Antibody Fv variants against a DUF3303 domain-containing protein

Target, a DUF3303 domain-containing protein: MTNRIKFIWDFHGPNGKPTAEHHIKHLGEFVEAKNLQNTILGVEQITPNHHIAFLVVDKELMDSLRAILKPNRGQYYEEE

Starting Fv (each chain numbered sequentially; below, H: marks heavy, L: light and no prefix the target): VH: QITLKESGPTLVKPTQTLTLTCTFSGFSLSTADVGVSWIRQPPGKALEWLASIDDIDWKDYNPSLKSRLTVTKDTSKNQVVLTMTNMDPVDTATYYCARIYITIFDYWGQGTLVTVSS VL: DIQMTQSPSSLSTSVGDRVTITCRASQDINGALAWYQQKPGKAPKLLIYDADSLQSGVASRFSGSGSGTDFTFTISSLQPEDVATYFCQQYDDEPYTFGQGTKLEIK

Computed backbone of the complex, before any changes:
Amino acid sequence: MTNRIKFIWDFHGPNGKPTAEHHIKHLGEFVEAKNLQNTILGVEQITPNHHIAFLVVDKELMDSLRAILKPNRGQYYEEE
Amino acid sequence: QITLKESGPTLVKPTQTLTLTCTFSGFSLSTADVGVSWIRQPPGKALEWLASIDDIDWKDYNPSLKSRLTVTKDTSKNQVVLTMTNMDPVDTATYYCARIYITIFDYWGQGTLVTVSS
Amino acid sequence: DIQMTQSPSSLSTSVGDRVTITCRASQDINGALAWYQQKPGKAPKLLIYDADSLQSGVASRFSGSGSGTDFTFTISSLQPEDVATYFCQQYDDEPYTFGQGTKLEIK
């Protein structure tokens, strides 16, 4: 079990990649504004028509940040 | 072979609470990006999504019904349970459980008809 | 909620004909659209996801296209076993919503 949760936003269609990249900029601003620690941000391609933006946070923050940021889904983050 | 099967009462009286169990095989709710959803279809009407639950106990509910719905799981039994309170005749429908993989409902149960009447 | 409107509501055509069903979303759903086949008394079966991707094990005569708000489902050559009701479904935003269905019959 990891101590962190990966929040995921799903973006479909031909504009999925640039939309995910734009979303990451907003997430980065949020992380800085709230001074969140132990975070990872990124974009990932699932298929050519499906990209995700993701934000990794401490598990303790899952319920509060889910309510604020409204990600589509989440995963346990696989630590090294 | 992935399969899902709904079980529970087929007749419920108005105001009673409905409890349905989805028993599945061929996959586990310990797998990332895998979840189970409940969807219903009133006779002659479109399908309506109700609720979902996944491997990290991430629960989602249709906002129009959220106050009446609870979804839970038992990963060791390969079961997901839906509870719907204060049943009314308009809730008469075939209730399906389905697997979500990432964002799509790729395998469905056969459904169970639940009739709500006095 | 995102409304999904299918056209036509029913269709009767001949074996071997090309079948086209359309689905319109009330807002841009960015290709997050699936097509299902449902035979009487049976569960829905997923045919197409992400608007144009064929689900594993589904016959190649089925295809989908479209993006944004307008989507098309096609059967290139209708077979007798394709008699069913077909539904579109969006999964771009919750609640996930479905089209009302298109009942396909053979003349």

All structures and binding effects described here were predicted by computation, not measured.

1. L:Asn30Thr changed a CDR-L1 residue that grazed His12 of the target. The variant was predicted to preserve affinity, so the starting design remained the reference, the best design so far. The threonine formed a hydrogen bond to the His12 backbone. Such a bond may gain little when it merely replaces one to water.

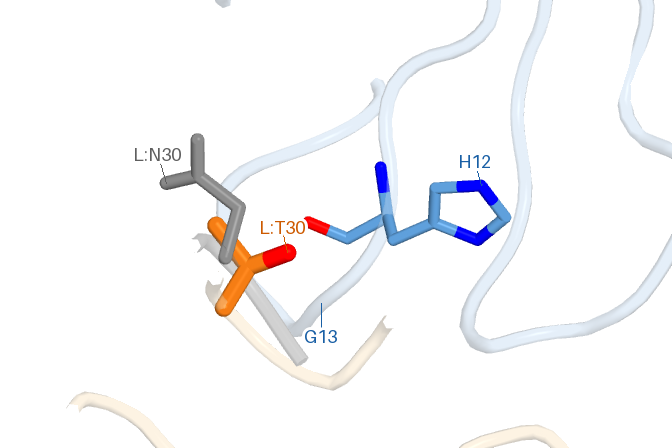
L:Asn30Thr beside His12 and Gly13, with the old side chain in gray, the new one in orange and target residues in blue. Each close-up shows one of several predicted models, with close polar atoms joined by dashes; a bond that most other predictions lack is treated as absent in the text.

2. H:Asp33Thr was paired with L:Tyr91Gln. The CDR-H1 aspartate had formed a salt bridge with Arg73 and a hydrogen bond to Gln75, while the CDR-L3 tyrosine had rested against His12. Relative to the reference, the pair made a far poorer predicted binder and was dropped. The variant could not be placed reliably on the target. Loss of the charge pair, the aromatic ring or both may have been responsible.

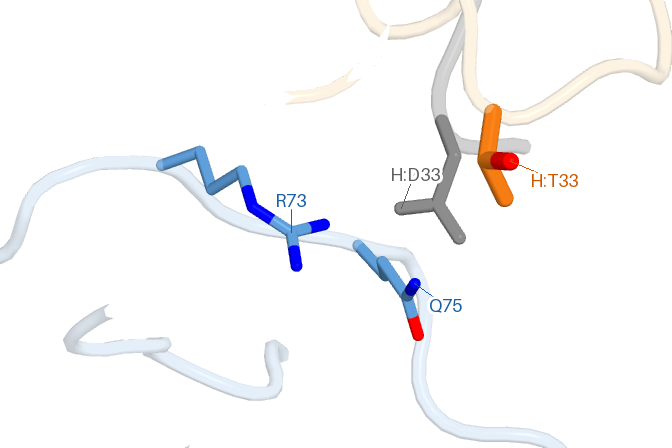
H:Asp33Thr laid onto the earlier design's pose, with Arg73 and Gln75.

3. H:Asp60Gln neutralized the CDR-H2 salt-bridge partner of Arg66, and L:Tyr91Thr removed the ring lying against His12. Swapping these in weakened predicted binding, and neither was kept. The modelled pose was too uncertain to assign new contacts. Glutamine cannot balance an arginine's charge and threonine offers much less surface than tyrosine, so either could have contributed.

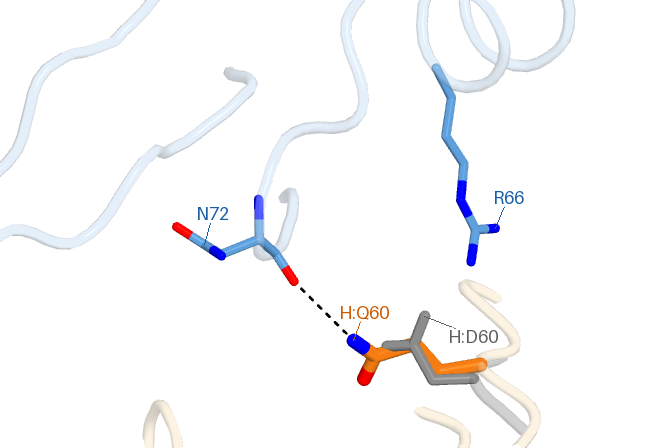
H:Asp60Gln with Arg66 and Asn72.

4. L:Asn30Ser and L:Tyr91His altered two neighbors of His12, the first in marginal contact and the second packed against it. Of the reference and this variant, the better predicted binder was the reference. No dependable pose emerged. Since position L:30 had tolerated threonine, the tyrosine replacement was the likelier cause, perhaps because histidine is smaller and more polar.

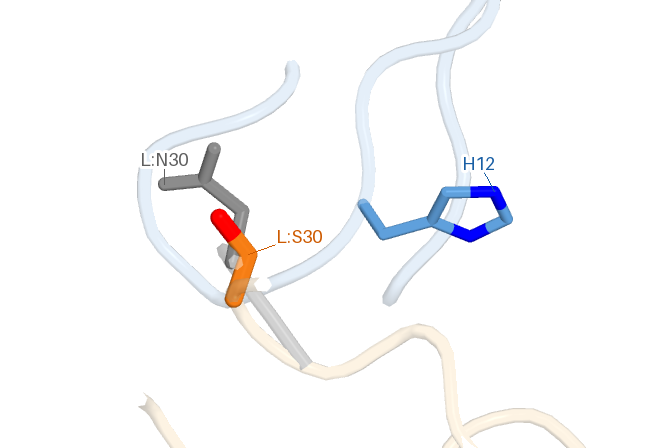
L:Asn30Ser next to His12.

5. H:Ile102Leu moved the side-chain branch of a CDR-H3 residue that had packed against Arg73. The predicted outcome for binding was a large improvement, and the variant became the reference. Leucine made only light contact with His12, Ile46, His50 and Arg73, but two hydrogen bonds to His12 appeared elsewhere: one from H:Thr103 and one, backbone to backbone, from L:Gly31. Moving the branch away from the main chain may have let the loops settle more closely around His12.

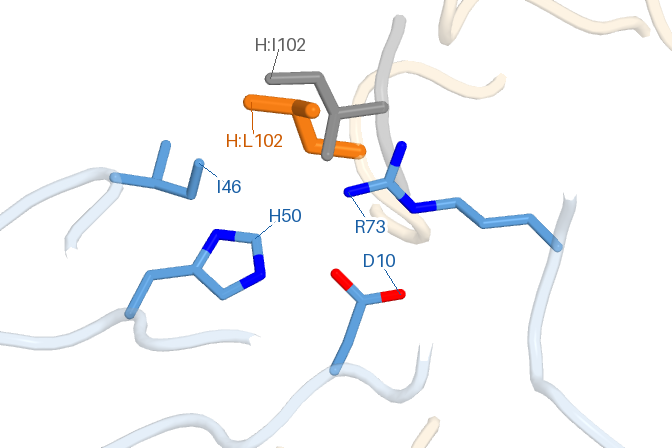
H:Ile102Leu among Asp10, Ile46, His50 and Arg73.

6. H:Ile56Met, L:Gly31Tyr and L:Tyr91Ser were made together. The CDR-H2 isoleucine had covered Ile5, Gly74, Gln75 and Tyr76, the CDR-L1 glycine had bonded to the His12 backbone, and the tyrosine had leaned on His12. The variant was predicted to lower affinity sharply and was discarded. Methionine kept the isoleucine's partners and added Met62, and L:Tyr31 lay along His12, Gly13 and Pro14, but L:Ser91 made no lasting contact. H:Thr103 lost its Asp10 packing and His12 bond, and H:Lys59 its backbone bond to Arg66. The added bulk or the missing ring may have shifted the interface.

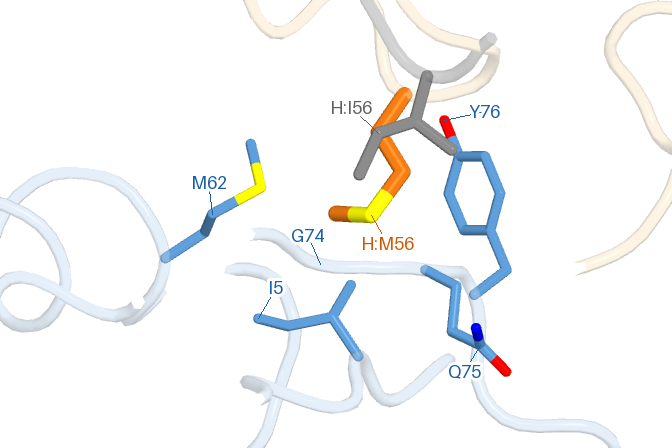
H:Ile56Met with Ile5, Met62, Gly74, Gln75 and Tyr76.

7. H:Leu102Ile reverted the leucine that skimmed His12, Ile46, His50 and Arg73, while H:Ile104Thr changed a CDR-H3 residue with no stable target contact. Compared with the reference, the Fv became a poorer predicted binder, so both were dropped. H:Ile102 brushed Ile46, His50 and Arg73, H:Thr104 remained unengaged, and the bond from H:Thr103 to His12 disappeared. This fitted the idea that leucine helped to position its neighbor.

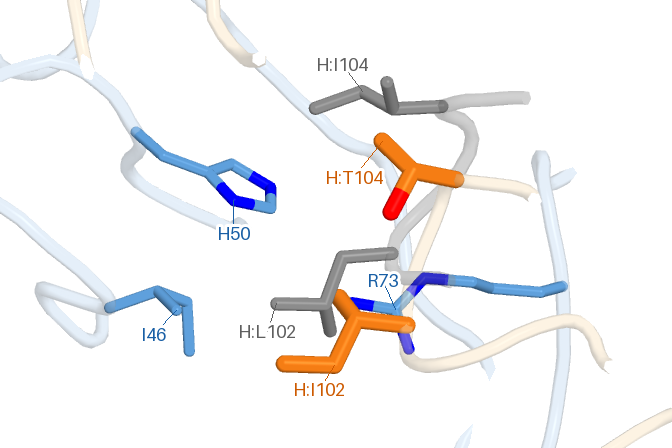
H:Leu102Ile and H:Ile104Thr with Ile46, His50 and Arg73.

8. H:Asp54Asn removed a CDR-H2 charge that had just reached Gly74, and L:Asp92Glu lengthened a CDR-L3 residue without a steady partner. Between variant and reference, the prediction favored the variant, and both mutations were carried forward. H:Asn54 hydrogen-bonded to the Gly74 backbone, L:Glu92 lightly touched His12 and Asn72, and H:Leu102 packed against Ile46. H:Asp33 exchanged its Gln75 hydrogen bond for a backbone one, and L:Gly31 lost its bond to His12. An amide can donate a hydrogen bond where a carboxylate cannot, which plausibly helped, although the two mutations were not separated.

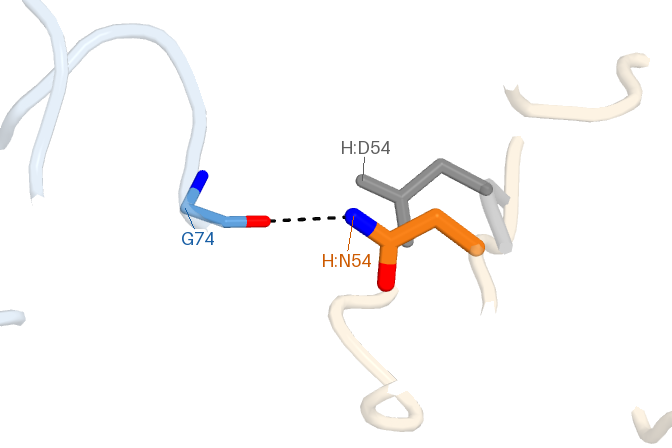
H:Asp54Asn beside Gly74.

9. H:Asp33Gly replaced the residue holding Arg73 and Gln75, and L:Asn30Phe enlarged one at the fringe of His12. Introducing them left a weaker modelled binder, and the reference stood. Phenylalanine packed against His12, H:Ala32 against Tyr76 and Glu78, and H:Asp55 against Gln75, which the glycine only grazed. Gone were the Arg73 salt bridge and the contacts of H:Leu102 with His50, H:Thr103 with Asp10 and L:Asp50 with His12. The new packing apparently could not make up for these losses.

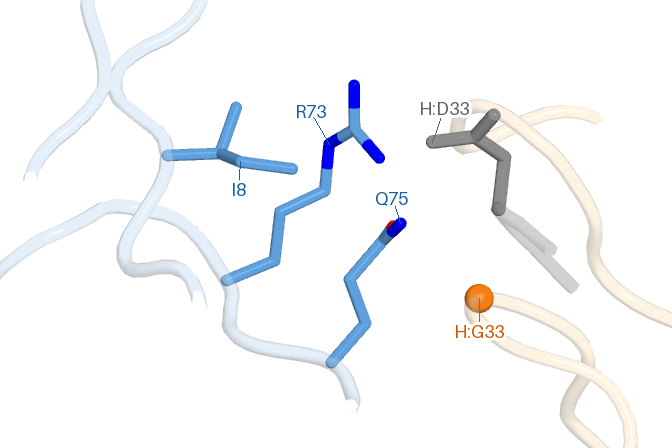
H:Asp33Gly with Ile8, Arg73 and Gln75.

10. H:Ala32Pro, H:Asp55Leu and L:Ser53Asp changed three peripheral residues. The alanine had brushed Gln75, the aspartate had brushed Tyr76, and the CDR-L2 serine had no persistent contact. The computed result was improved binding, and this variant became the reference. Proline lightly touched Gln75 and Glu78, leucine packed against Tyr76, and L:Asp53 hydrogen-bonded to Asn49. The lost bonds from H:Asp33 to Gln75 and from L:Gly31 to His12 returned, and L:Asp50 packed against His12. The gain may have reflected a closer fit across both chains and could not be assigned to one mutation.

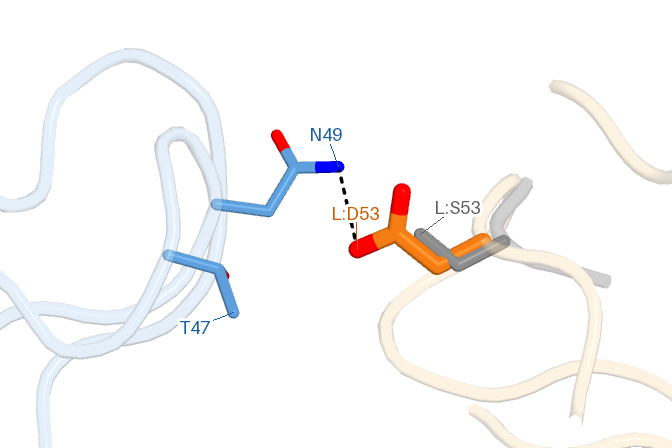
L:Ser53Asp with Thr47 and Asn49.

11. H:Leu55Gly removed the side chain on Tyr76, alongside H:Ile104Thr at a position lacking steady contact. The variant was predicted to leave affinity about unchanged and was not adopted. Neither new residue engaged the target. H:Thr103 gained packing against His12, while H:Asp33 lost a bond to Gln75, H:Trp58 its packing with Met62 and H:Leu102 its packing with Ile46. The leucine's contact with Tyr76 thus seemed dispensable, unless the second mutation compensated.

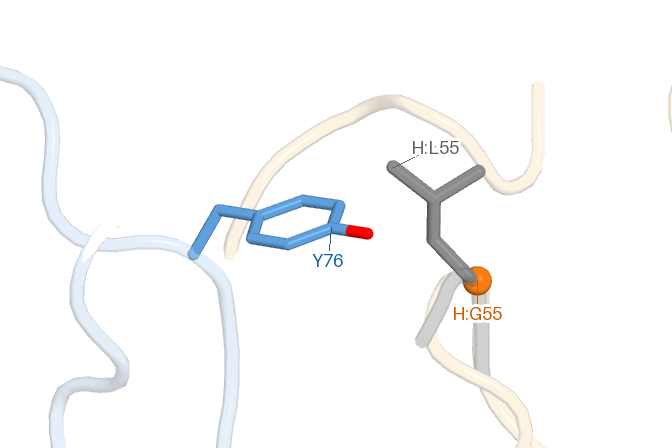
H:Leu55Gly next to Tyr76.

12. H:Ile56Pro replaced the isoleucine over Ile5, Gly74, Gln75 and Tyr76, and L:Tyr91Trp enlarged the ring against His12. Relative to the reference, they made a much poorer predicted binder and were rejected. Proline reached Met62 and kept the old partners except Gly74. Tryptophan still met His12, but H:Thr103 and L:Gly31 lost their bonds to it, and H:Leu102 its packing with His50. The larger ring may have crowded this site, or proline may have strained CDR-H2.

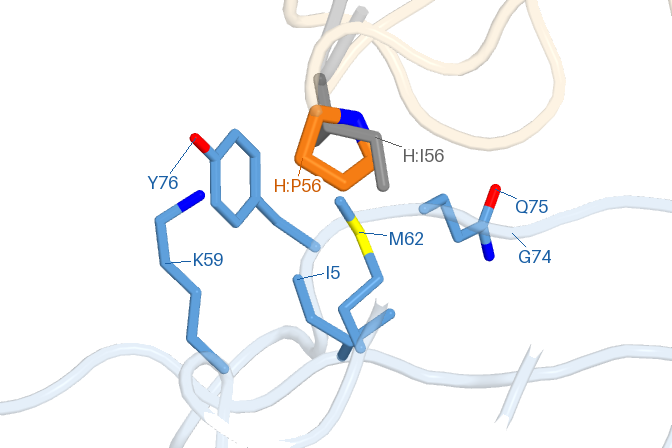
H:Ile56Pro with the target's Ile5, Lys59, Met62, Gly74, Gln75 and Tyr76.

13. H:Gly35Ser added a side chain at a CDR-H1 position with no regular target contact, and L:Asn30Gly removed one that skimmed His12. These swaps left an about equally good binder in the prediction, and the reference was retained. Serine found no partner, glycine still grazed His12, and H:Ile56 stopped packing against Gly74. The L:Asn30 side chain again appeared to contribute little.

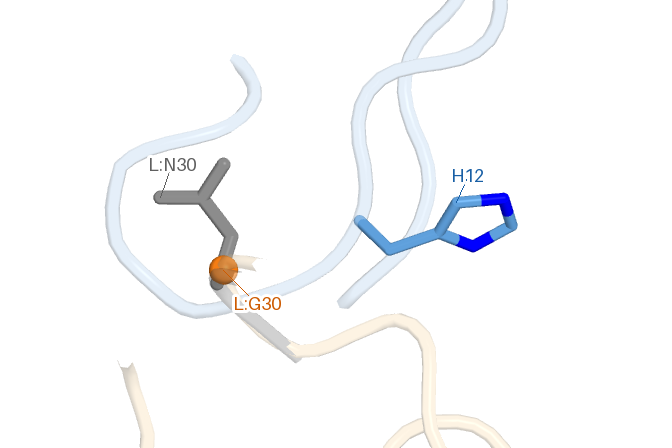
L:Asn30Gly beside His12.

14. H:Asn54His and L:Asp53Arg replaced the hydrogen-bond partners of the Gly74 backbone and of Asn49, respectively. Of the two designs, the reference was by far the better predicted binder and stayed in place. Histidine made no stable contact, and arginine only brushed Thr47, Pro48 and Asn49. H:Leu102 lost its packing with Ile46, and His12 lost the L:Gly31 bond and the L:Asp50 packing. The bulkier residues probably could not reproduce the bonding geometry of the short ones, though their shares of the loss were unresolved.

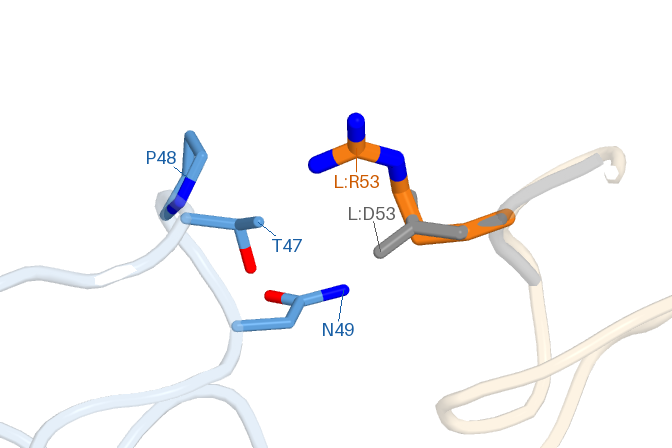
L:Asp53Arg with Thr47, Pro48 and Asn49.

15. H:Pro32Glu changed a residue in slight contact with Gln75 and Glu78, and H:Asp33Ser replaced the partner of Arg73 and Gln75. The predicted outcome was a decline in binding, and neither was kept. Glutamate packed against Gln75 and Glu78, bringing two negative charges together, while serine only grazed Arg73 and Gln75. L:Asp53 gained packing with Asn49, but H:Leu102 lost it with Ile46 and His50. Repulsion and the missing salt bridge were both plausible causes.

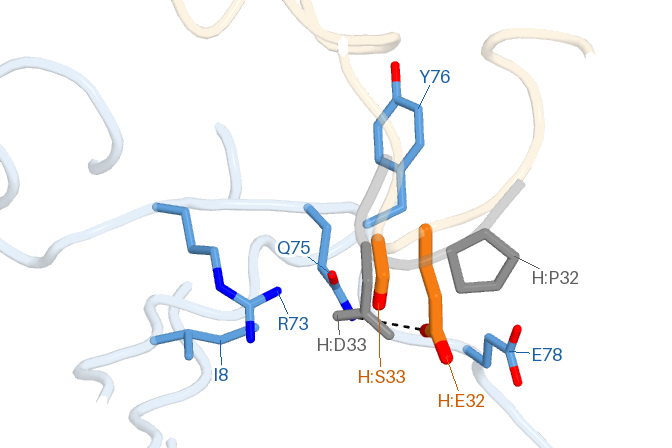
H:Asp33Ser and H:Pro32Glu with Ile8, Arg73, Gln75, Tyr76 and Glu78.

16. H:Lys59Asp reversed the charge of a CDR-H2 residue whose backbone bonded to Arg66. The variant was classed as affinity-preserving in the prediction, leaving the reference unchanged. Aspartate made the same bond, which presumably depended little on the side chain.

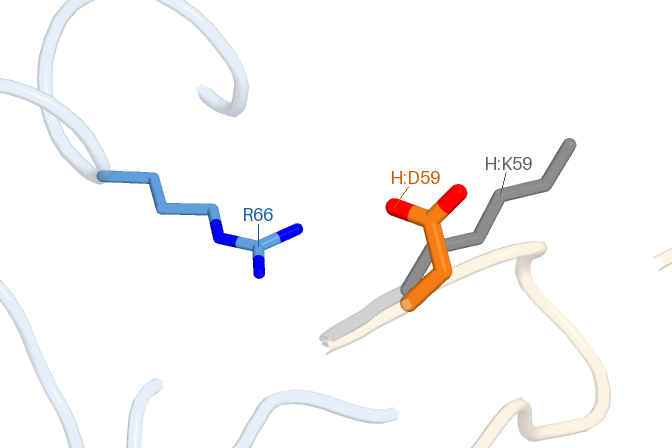
H:Lys59Asp beside Arg66.

The best design overall was variant 10, which carried H:Ala32Pro, H:Asp54Asn, H:Asp55Leu, H:Ile102Leu, L:Ser53Asp and L:Asp92Glu. Its interface was modelled with confidence, and it was predicted to bind far better than the starting Fv.

Final sequence: VH: QITLKESGPTLVKPTQTLTLTCTFSGFSLSTPDVGVSWIRQPPGKALEWLASINLIDWKDYNPSLKSRLTVTKDTSKNQVVLTMTNMDPVDTATYYCARIYLTIFDYWGQGTLVTVSS VL: DIQMTQSPSSLSTSVGDRVTITCRASQDINGALAWYQQKPGKAPKLLIYDADDLQSGVASRFSGSGSGTDFTFTISSLQPEDVATYFCQQYEDEPYTFGQGTKLEIK

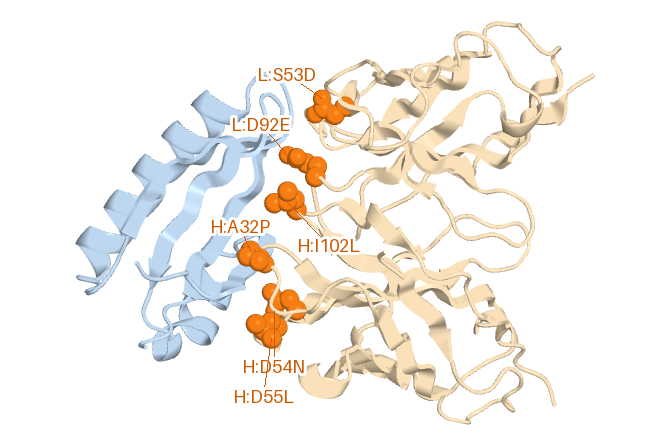
The whole final complex, with the target in pale blue, the binder in pale orange and side chains that differ from the start as orange spheres.

The predictions favored a binder that surrounded His12, using hydrogen bonds from H:Thr103, L:Asp50 and the L:Gly31 backbone, and packing from L:Ala32 and L:Tyr91. Leucine in place of isoleucine at H:102, ultimately lying against Ile46 and His50, was the only gain traced to a single mutation. Elsewhere, the favored interface paired H:Asp33 with Arg73 and H:Asp60 with Arg66, and laid hydrophobic H:Ile56 and H:Trp58 over the surface around Ile5, Phe7 and Gly74, although the tryptophan was never varied. Short polar residues appeared to suit H:54 (asparagine, for the Gly74 backbone) and L:53 (aspartate, for Asn49).

The predictions argued against removing the acids facing the arginines, replacing L:Tyr91 even with another aromatic, putting methionine or proline at H:56, enlarging L:31, H:54 or L:53, or placing an acid near Glu78. Each of these cautions rested on combined mutations. Small residues at L:30, serine at H:35, glycine at H:55 and aspartate at H:59 appeared to be tolerated. Extra packing did not improve predicted binding when it came at the expense of the Arg73 salt bridge or the bond from H:Thr103 to His12.